A nanobody against a Bacillus glutaredoxin family protein

Our starting design was a 125-residue nanobody that sat against its target, a glutaredoxin family protein from Bacillus, using all three CDR loops and part of its framework. Every structure and every effect on binding here was a computed prediction, and none was measured.

The target sequence: MTYQITLYSSKKCSFCFKQQKWLERNNIPYVLKDISEDTFSKEMKSLKIPAVPFTIIKTKTDVISLLGFQESILEELLISGSGY

The starting nanobody: EVQLVESGGGLVQPGGSLTLSCAASGFTDDIIFDAWYRQAPGKKRELVAGIDINGNTLYMDSVKGRFTISRDNAKNSVYLQMNSLRAEDTAVYYCATYRADFGDDPYEAKATPLWGQGTLVTVSS

This is the structural model for those sequences.
Amino acid sequence: MTYQITLYSSKKCSFCFKQQKWLERNNIPYVLKDISEDTFSKEMKSLKIPAVPFTIIKTKTDVISLLGFQESILEELLISGSGY
Amino acid sequence: EVQLVESGGGLVQPGGSLTLSCAASGFTDDIIFDAWYRQAPGKKRELVAGIDINGNTLYMDSVKGRFTISRDNAKNSVYLQMNSLRAEDTAVYYCATYRADFGDDPYEAKATPLWGQGTLVTVSS
Repeated sequence: MTYQITLYSSKKCSFCFKQQKWLERNNIPYVLKDISEDTFSKEMKSLKIPAVPFTIIKTKTDVISLLGFQESILEELLISGSGY
Repeated sequence: EVQLVESGGGLVQPGGSLTLSCAASGFTDDIIFDAWYRQAPGKKRELVAGIDINGNTLYMDSVKGRFTISRDNAKNSVYLQMNSLRAEDTAVYYCATYRADFGDDPYEAKATPLWGQGTLVTVSS
């Protein structure tokens, strides 16, 4: 796979759970950074991430950030093919 | 309430250029991602370009080097500069603005798209 996916998430976040299930159902690997852990909570603040789920996607040539569960963008990038 | 108005479409010869504009009117504080999609007749709508909350951009491979997405936050506007146009770029182009919708927890969000009505780009000799 040509993408690298990092997901900032919380166990009490319903949209985070939906996105994790969406990723797992589609067999998309990702690095989970659960903000209940102090390390990732501090990292989230340091990067000025305003809310979860927050997704960082590194494609072949680009790095983009998605605030919130953006299913349509995820589908276009990760399901529809490798044309990004 | 946010309304999106696309403009700039038209008929252009191959190799030509167009600038598409998408002006957001109304309340825009919660816009976190802007995108241009296109849909050719009989085809699935596809993401052409996106610009994230930090200003980082993404392009589909077939338009890299030819198209540029940009955002002017002061004007609440998003642009798609299209250069070196080809016949296969013929489509209705839509801007989409994703808004943060914060849930019950203040650290929790989903993104809800708002779509423009589309502007036709025809590339034909």

Numbering runs sequentially along each chain, with no antibody scheme, and residues are the binder's unless assigned to the target. In CDR1, F33 lay against the target's hydrophobic I64, L66 and I73. In CDR2, D52 hydrogen-bonded to the backbone of target S65, while in CDR3, Y107 and A109 paired their backbones with that of target V52. Framework residues L47, L58, M60 and D61 gathered around target Y84. Each round mutated the best design so far, which we will call the template.

In the first round, I53L+K110M was likely a major setback. Position 53 lost its faint contact with target L67, and where lysine had rested on target F15, methionine only grazed F15, G68 and F69. The whole pose changed too, and neither mutation could be blamed alone.

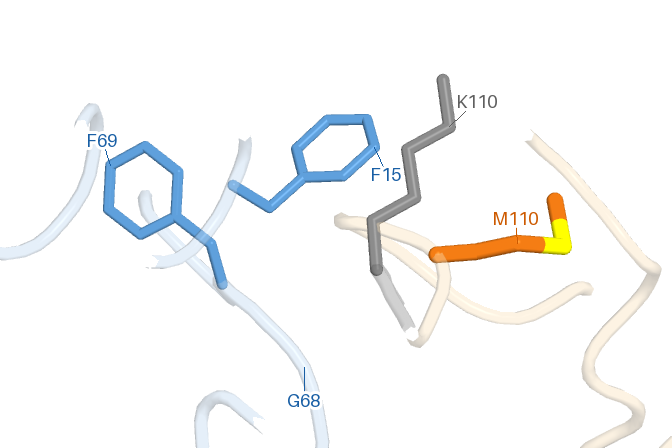
K110M beside target F15, G68 and F69, with the old side chain in gray, the new one in orange and target residues in blue. Here and below, any dashes link polar atoms that lie close in one sampled model; the text follows the consensus of the predictions, so the two can differ.

Round two brought N54F, and due to this mutation the predicted interaction was greatly reinforced. The CDR2 asparagine had only brushed target S65, whereas phenylalanine settled against the target's own F54. Contact between the aromatic rings plausibly helped in this setting, and the variant became the template.

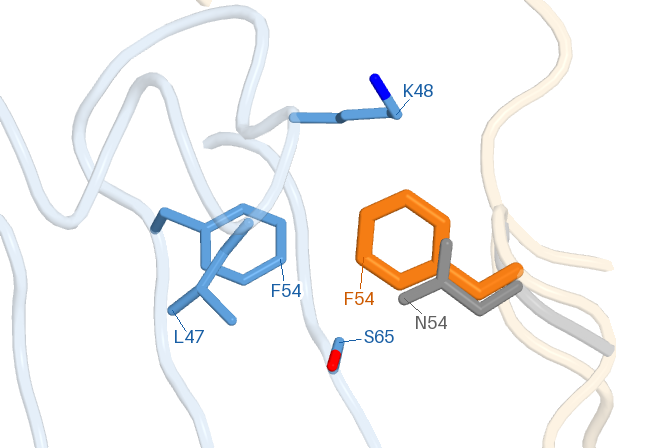
N54F with target L47, K48, F54 and S65.

All told, the Y59V+A109I variant of round three was predicted to bind more weakly. Isoleucine kept the backbone bond to target V52, added one to target F69 and touched target A51, L67 and G68. But position 59 no longer brushed target Y84, and L47 and L58 let go of it too, a loss that may have outweighed those gains.

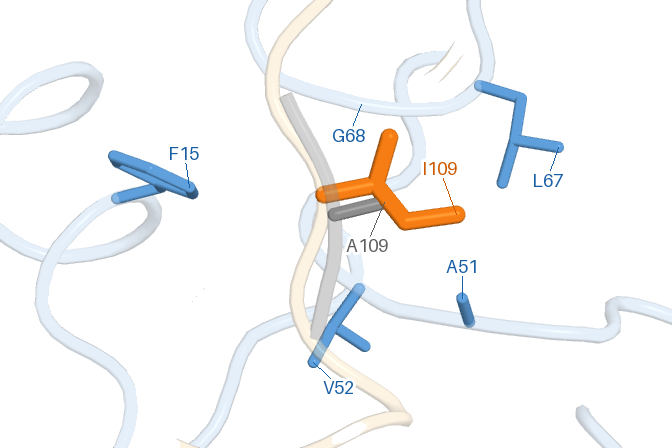
A109I among target F15, A51, V52, L67 and G68.

In round four, the modelled Y59M+Y98L variant probably bound far less strongly. Y98 had hydrogen-bonded to target S72 and leaned on target I73, while leucine met target Q70 instead. Methionine at 59 made no lasting contact, L47 again parted from target Y84, and K64 lost its hydrogen bond to target T61.

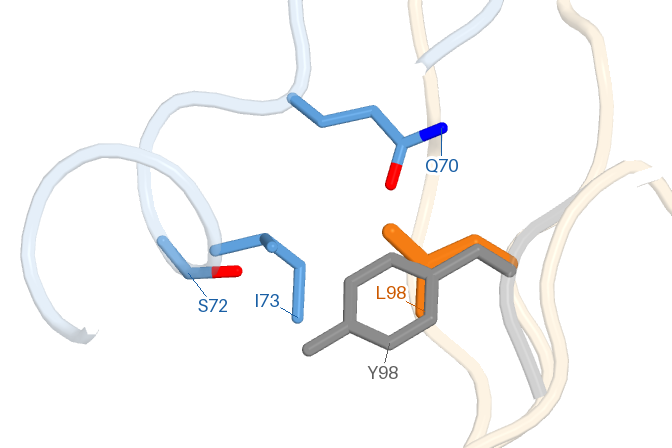
Y98L near target Q70, S72 and I73.

Round five tested Y59L alone, and in silico it was expected to lower affinity sharply. The tyrosine had only skimmed target D62 and Y84, yet with leucine those contacts vanished and both L47 and L58 lost target Y84. Every replacement at 59 had coincided with disruption there, suggesting that tyrosine supported its neighbours.

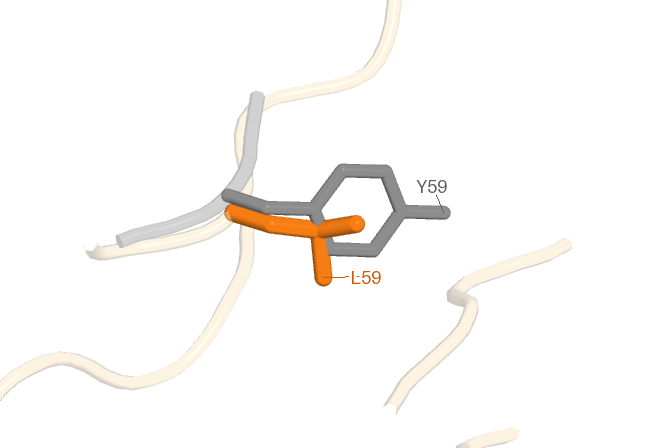
Y59L, with no target residue near enough to be drawn.

With I32V+F54N in round six, the binder appeared in the prediction to hold on about as tightly. Valine kept isoleucine's contact with target L67, position 54 gave up the ring of target F54, and K110 picked up target F69. The contacts did not clearly explain why undoing the earlier gain cost so little. The template kept I32 and F54.

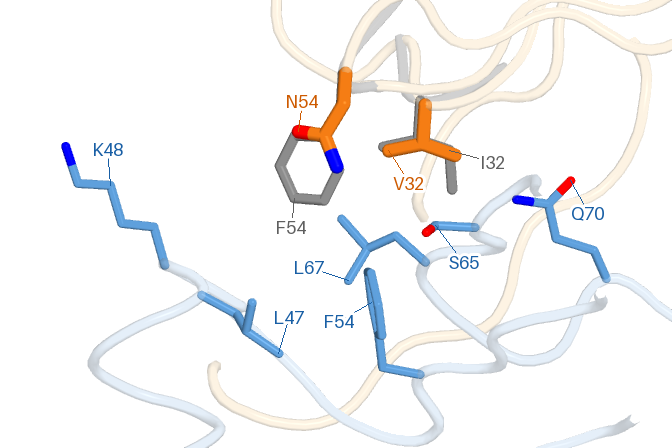
I32V+F54N with target F54, S65, L67 and Q70.

D52N+Y107L, in round seven, was likely a large step backward. Leucine preserved the backbone pairing with target V52. Asparagine kept the bond to the backbone of target S65 and added one to its side chain, but lost target I64. Losing that contact or the aspartate's charge may have mattered, though the pair left this unresolved.

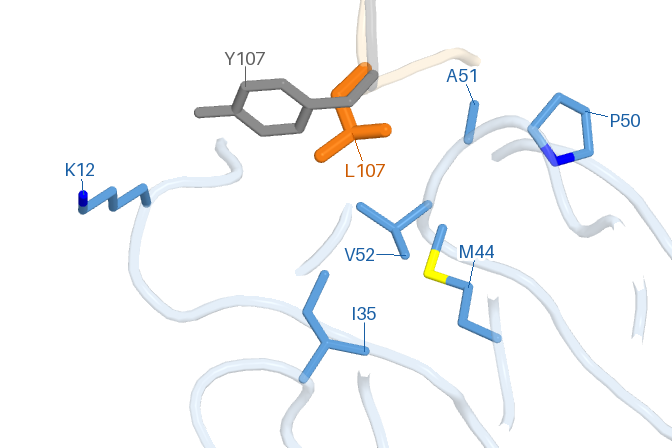
Y107L near target K12, P50, A51 and V52.

Round eight combined F33L+D52S, and due to these mutations the computed interaction was severely undermined. The binder could not be placed reliably, so there were no new contacts to inspect. Shrinking both side chains presumably loosened the hold on the target strand from I64 to L66.

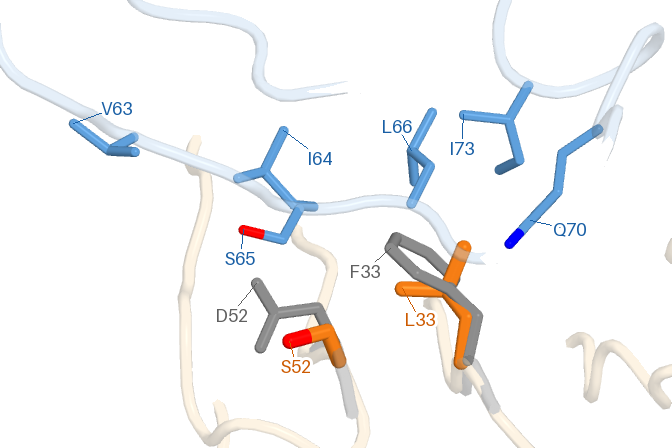
F33L+D52S with target I64, S65, L66 and I73.

Overall, the Y107T variant of round nine was predicted to bind much as the template did, and it was not kept. Threonine made the same backbone hydrogen bond with target V52. Such a bond uses no side-chain atoms, which probably explains why the ring was dispensable.

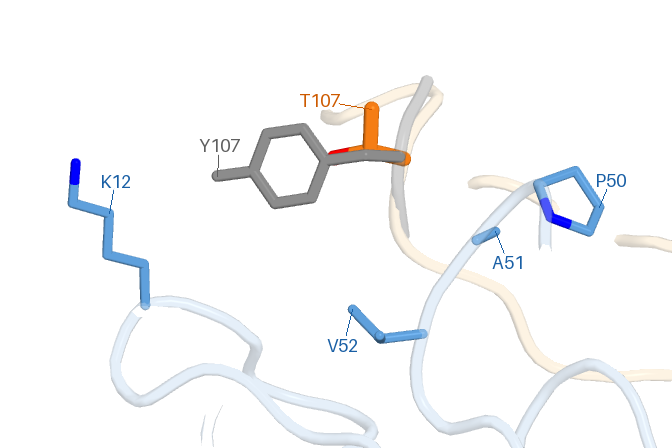
Y107T beside target K12, P50, A51 and V52.

In round ten, the F33P variant probably bound less strongly, as modelled. Proline made no stable contact where phenylalanine had covered target I64, L66 and I73. I32 also slipped off target L67, and A111 off target Q70. New contacts from D52 and I53 apparently could not make up for an uncovered hydrophobic patch.

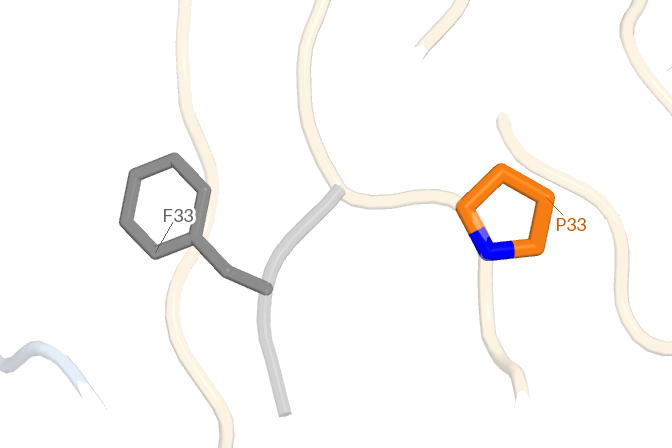
F33P, with the old binder overlaid on the new pose and no target residue near enough to be drawn.

Round eleven introduced D34E+Y98V, which in silico was expected to raise affinity. Neither acid at 34 made a lasting target contact. At 98, valine traded target S72 and I73 for Q70. Meanwhile L47 gained target I73, I53 gained target F54 and A109 gained target L67, although A111 left target Q70. A smaller residue at 98 may have let the surfaces settle together, but the credit belonged to the pair. Both mutations joined N54F in the template.

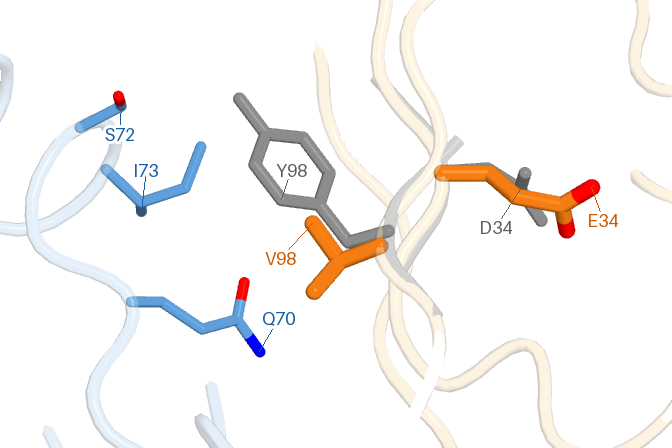
D34E+Y98V with target Q70, S72 and I73.

With F33G+D52S in round twelve, the modelled binder appeared to bind far less tightly. No dependable arrangement of the complex emerged. Glycine offered nothing to replace the ring on target I64, L66 and I73, and serine may have been a poor substitute for aspartate at target S65.

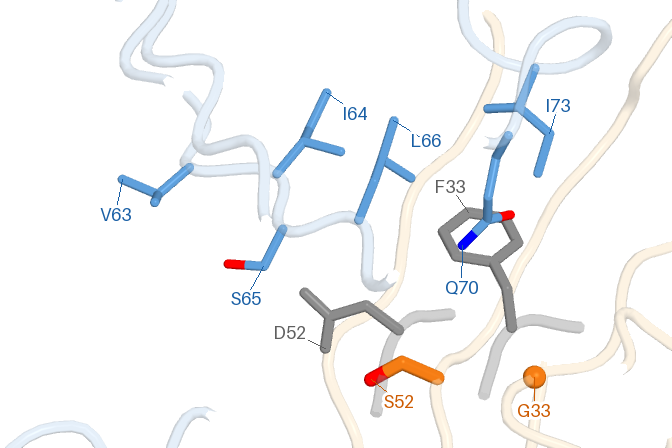
F33G+D52S with target I64, S65, L66 and I73.

In round thirteen, D30G+Y107T was likely a wash. Position 30 had no persistent target contact before or after, and threonine again maintained the backbone bond to target V52. The template stayed as it was.

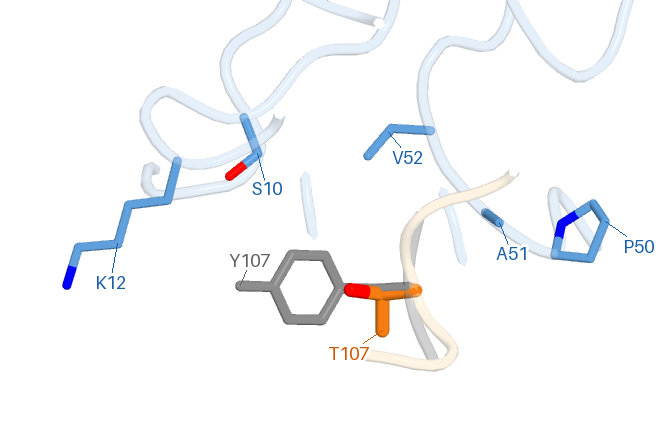
Y107T near target S10, K12, P50, A51 and V52.

Round fourteen tried F54N+K110D, and due to the pair the predicted interaction was weakened. Aspartate still lay against target F15 despite the reversed charge, but asparagine lost target F54 and only grazed target S65. F33 and D52 also lost target I64, and the salt bridge from K64 to target D62 broke. Either mutation could have contributed.

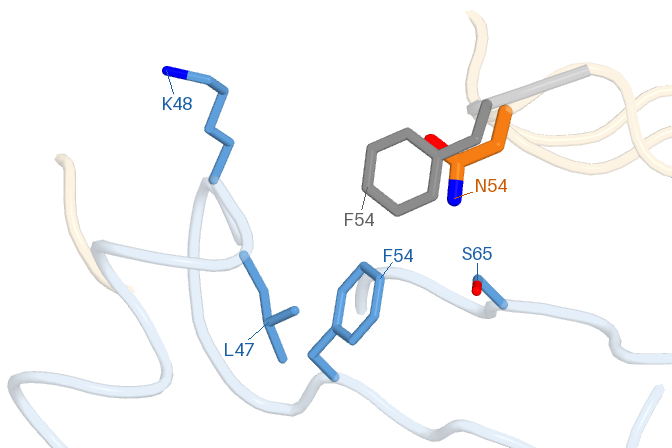
F54N with target L47, K48, F54 and S65.

On balance, round fifteen's F102Y+E108D variant was predicted to bind about the same, and it was set aside. Either ring rested on target A51. Either acid touched target C13 and hydrogen-bonded to the side chain of target S14 and the backbones of target S14 and F15, so both conservative swaps seemed to preserve the relevant chemistry.

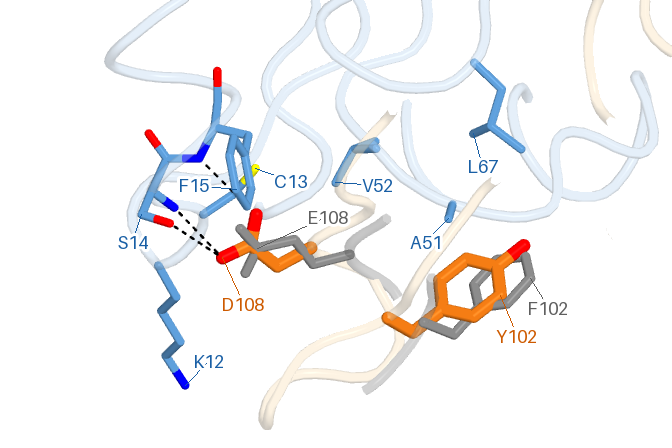
F102Y+E108D among target C13, S14, F15 and A51.

The F54R+V98Y variant of round sixteen probably bound much less strongly, according to the prediction. Arginine exchanged contact with target F54 and S65 for a hydrogen bond to the backbone of target L47. Tyrosine recovered target S72 and I73, but the contacts that binder L47, I53 and A109 had gained in round eleven disappeared. That fitted a preference for a smaller residue at 98 without isolating it.

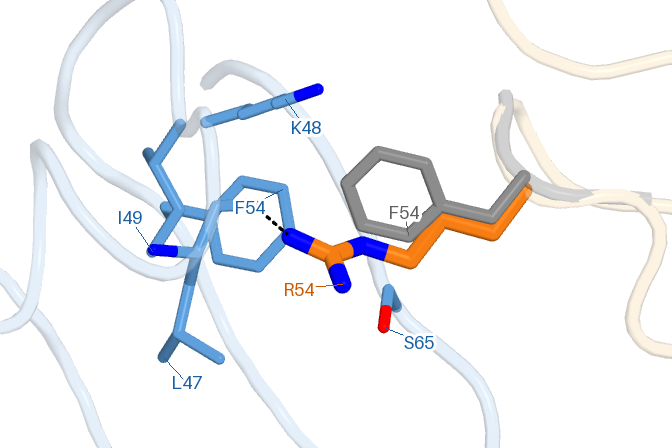
F54R beside target L47, K48, I49, F54 and S65.

In silico, round seventeen's D52H was expected to cut affinity steeply. Aspartate had fitted against target I64 and bonded to the backbone of target S65, whereas with histidine no trustworthy placement was found. The site seemed to favor a compact carboxylate that could accept a backbone hydrogen bond.

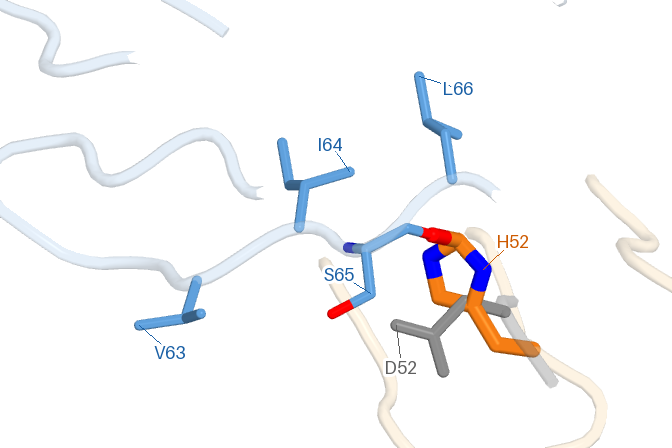
D52H alongside target V63, I64, S65 and L66.

With F54N+Y107T in round eighteen, predicted binding appeared about as tight as before, and the template was unchanged. Threonine kept the backbone bond to target V52. Asparagine lost target F54 but hydrogen-bonded to target S65, while Y37 bonded to target S72 and I53 reached target S65 and L67. These gains may have offset contacts lost at target D62 and I64.

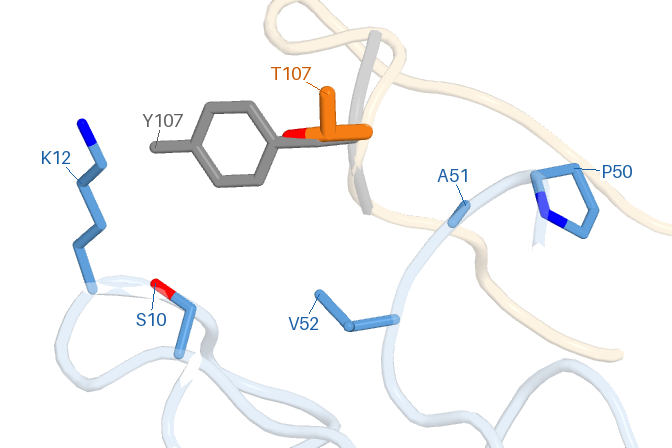
Y107T with target S10, K12, P50, A51 and V52.

In round nineteen, I32F+D52T was likely a serious setback. Phenylalanine still met target L67 and threonine still met target I64, but the bond to the backbone of target S65 was gone. L47 also lost target I73, and I53 lost target F54. The earlier rounds made position 52 the stronger suspect.

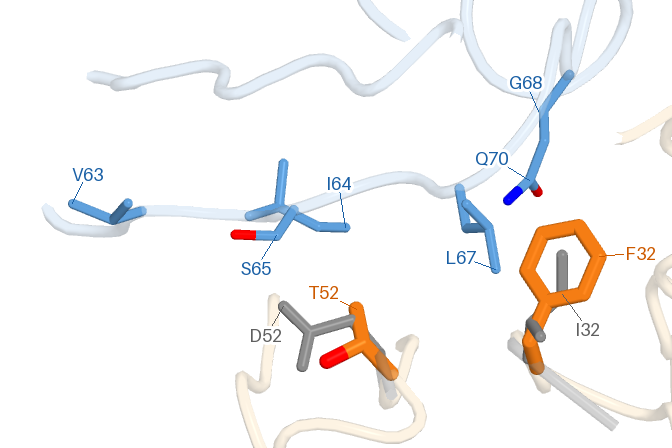
I32F+D52T with target I64, S65, L67 and G68.

The best design overall was therefore the one from round eleven. It carried D34E+N54F+Y98V, had a confidently modelled interface and was predicted to bind far better than the starting nanobody.

Its sequence: EVQLVESGGGLVQPGGSLTLSCAASGFTDDIIFEAWYRQAPGKKRELVAGIDIFGNTLYMDSVKGRFTISRDNAKNSVYLQMNSLRAEDTAVYYCATVRADFGDDPYEAKATPLWGQGTLVTVSS

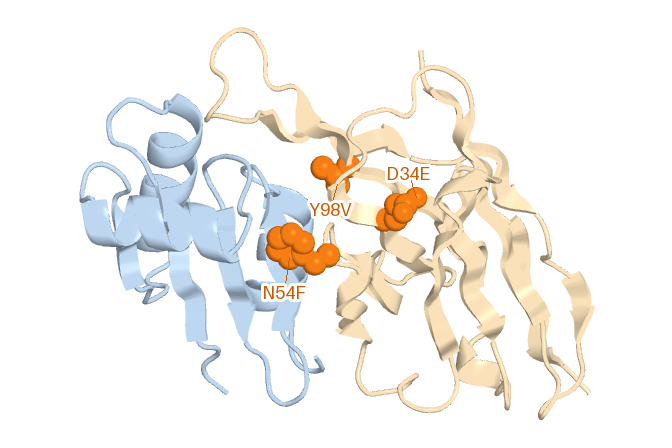
The whole final complex, with the target in pale blue, the binder in pale orange and the side chains of D34E+N54F+Y98V as orange spheres.

So what did this target want from a binder? The predictions favored a firm hold on the target strand from I64 to L67, with aromatic F33 over the hydrophobic patch and D52 at the backbone of target S65. Every variant that replaced either fared worse. They also favored tyrosine at 59, apparently to keep L47 and L58 against target Y84.

The predicted gains came from phenylalanine at 54, facing target F54, and from valine at 98 together with glutamate at 34. The value of the ring at 54 depended on context, since asparagine did about as well alongside I32V or Y107T. CDR3 allowed some freedom, accepting threonine at 107, where the backbone made the contact, and tyrosine at 102 with aspartate at 108.

The predictions argued against proline at 33, histidine at 52 and aliphatic residues at 59. Less directly, they discouraged arginine at 54 and replacing K110, changes that were tested only in pairs. Above all, they favored keeping the hold on the target strand and on target Y84, since new contacts elsewhere were no guarantee of a better design.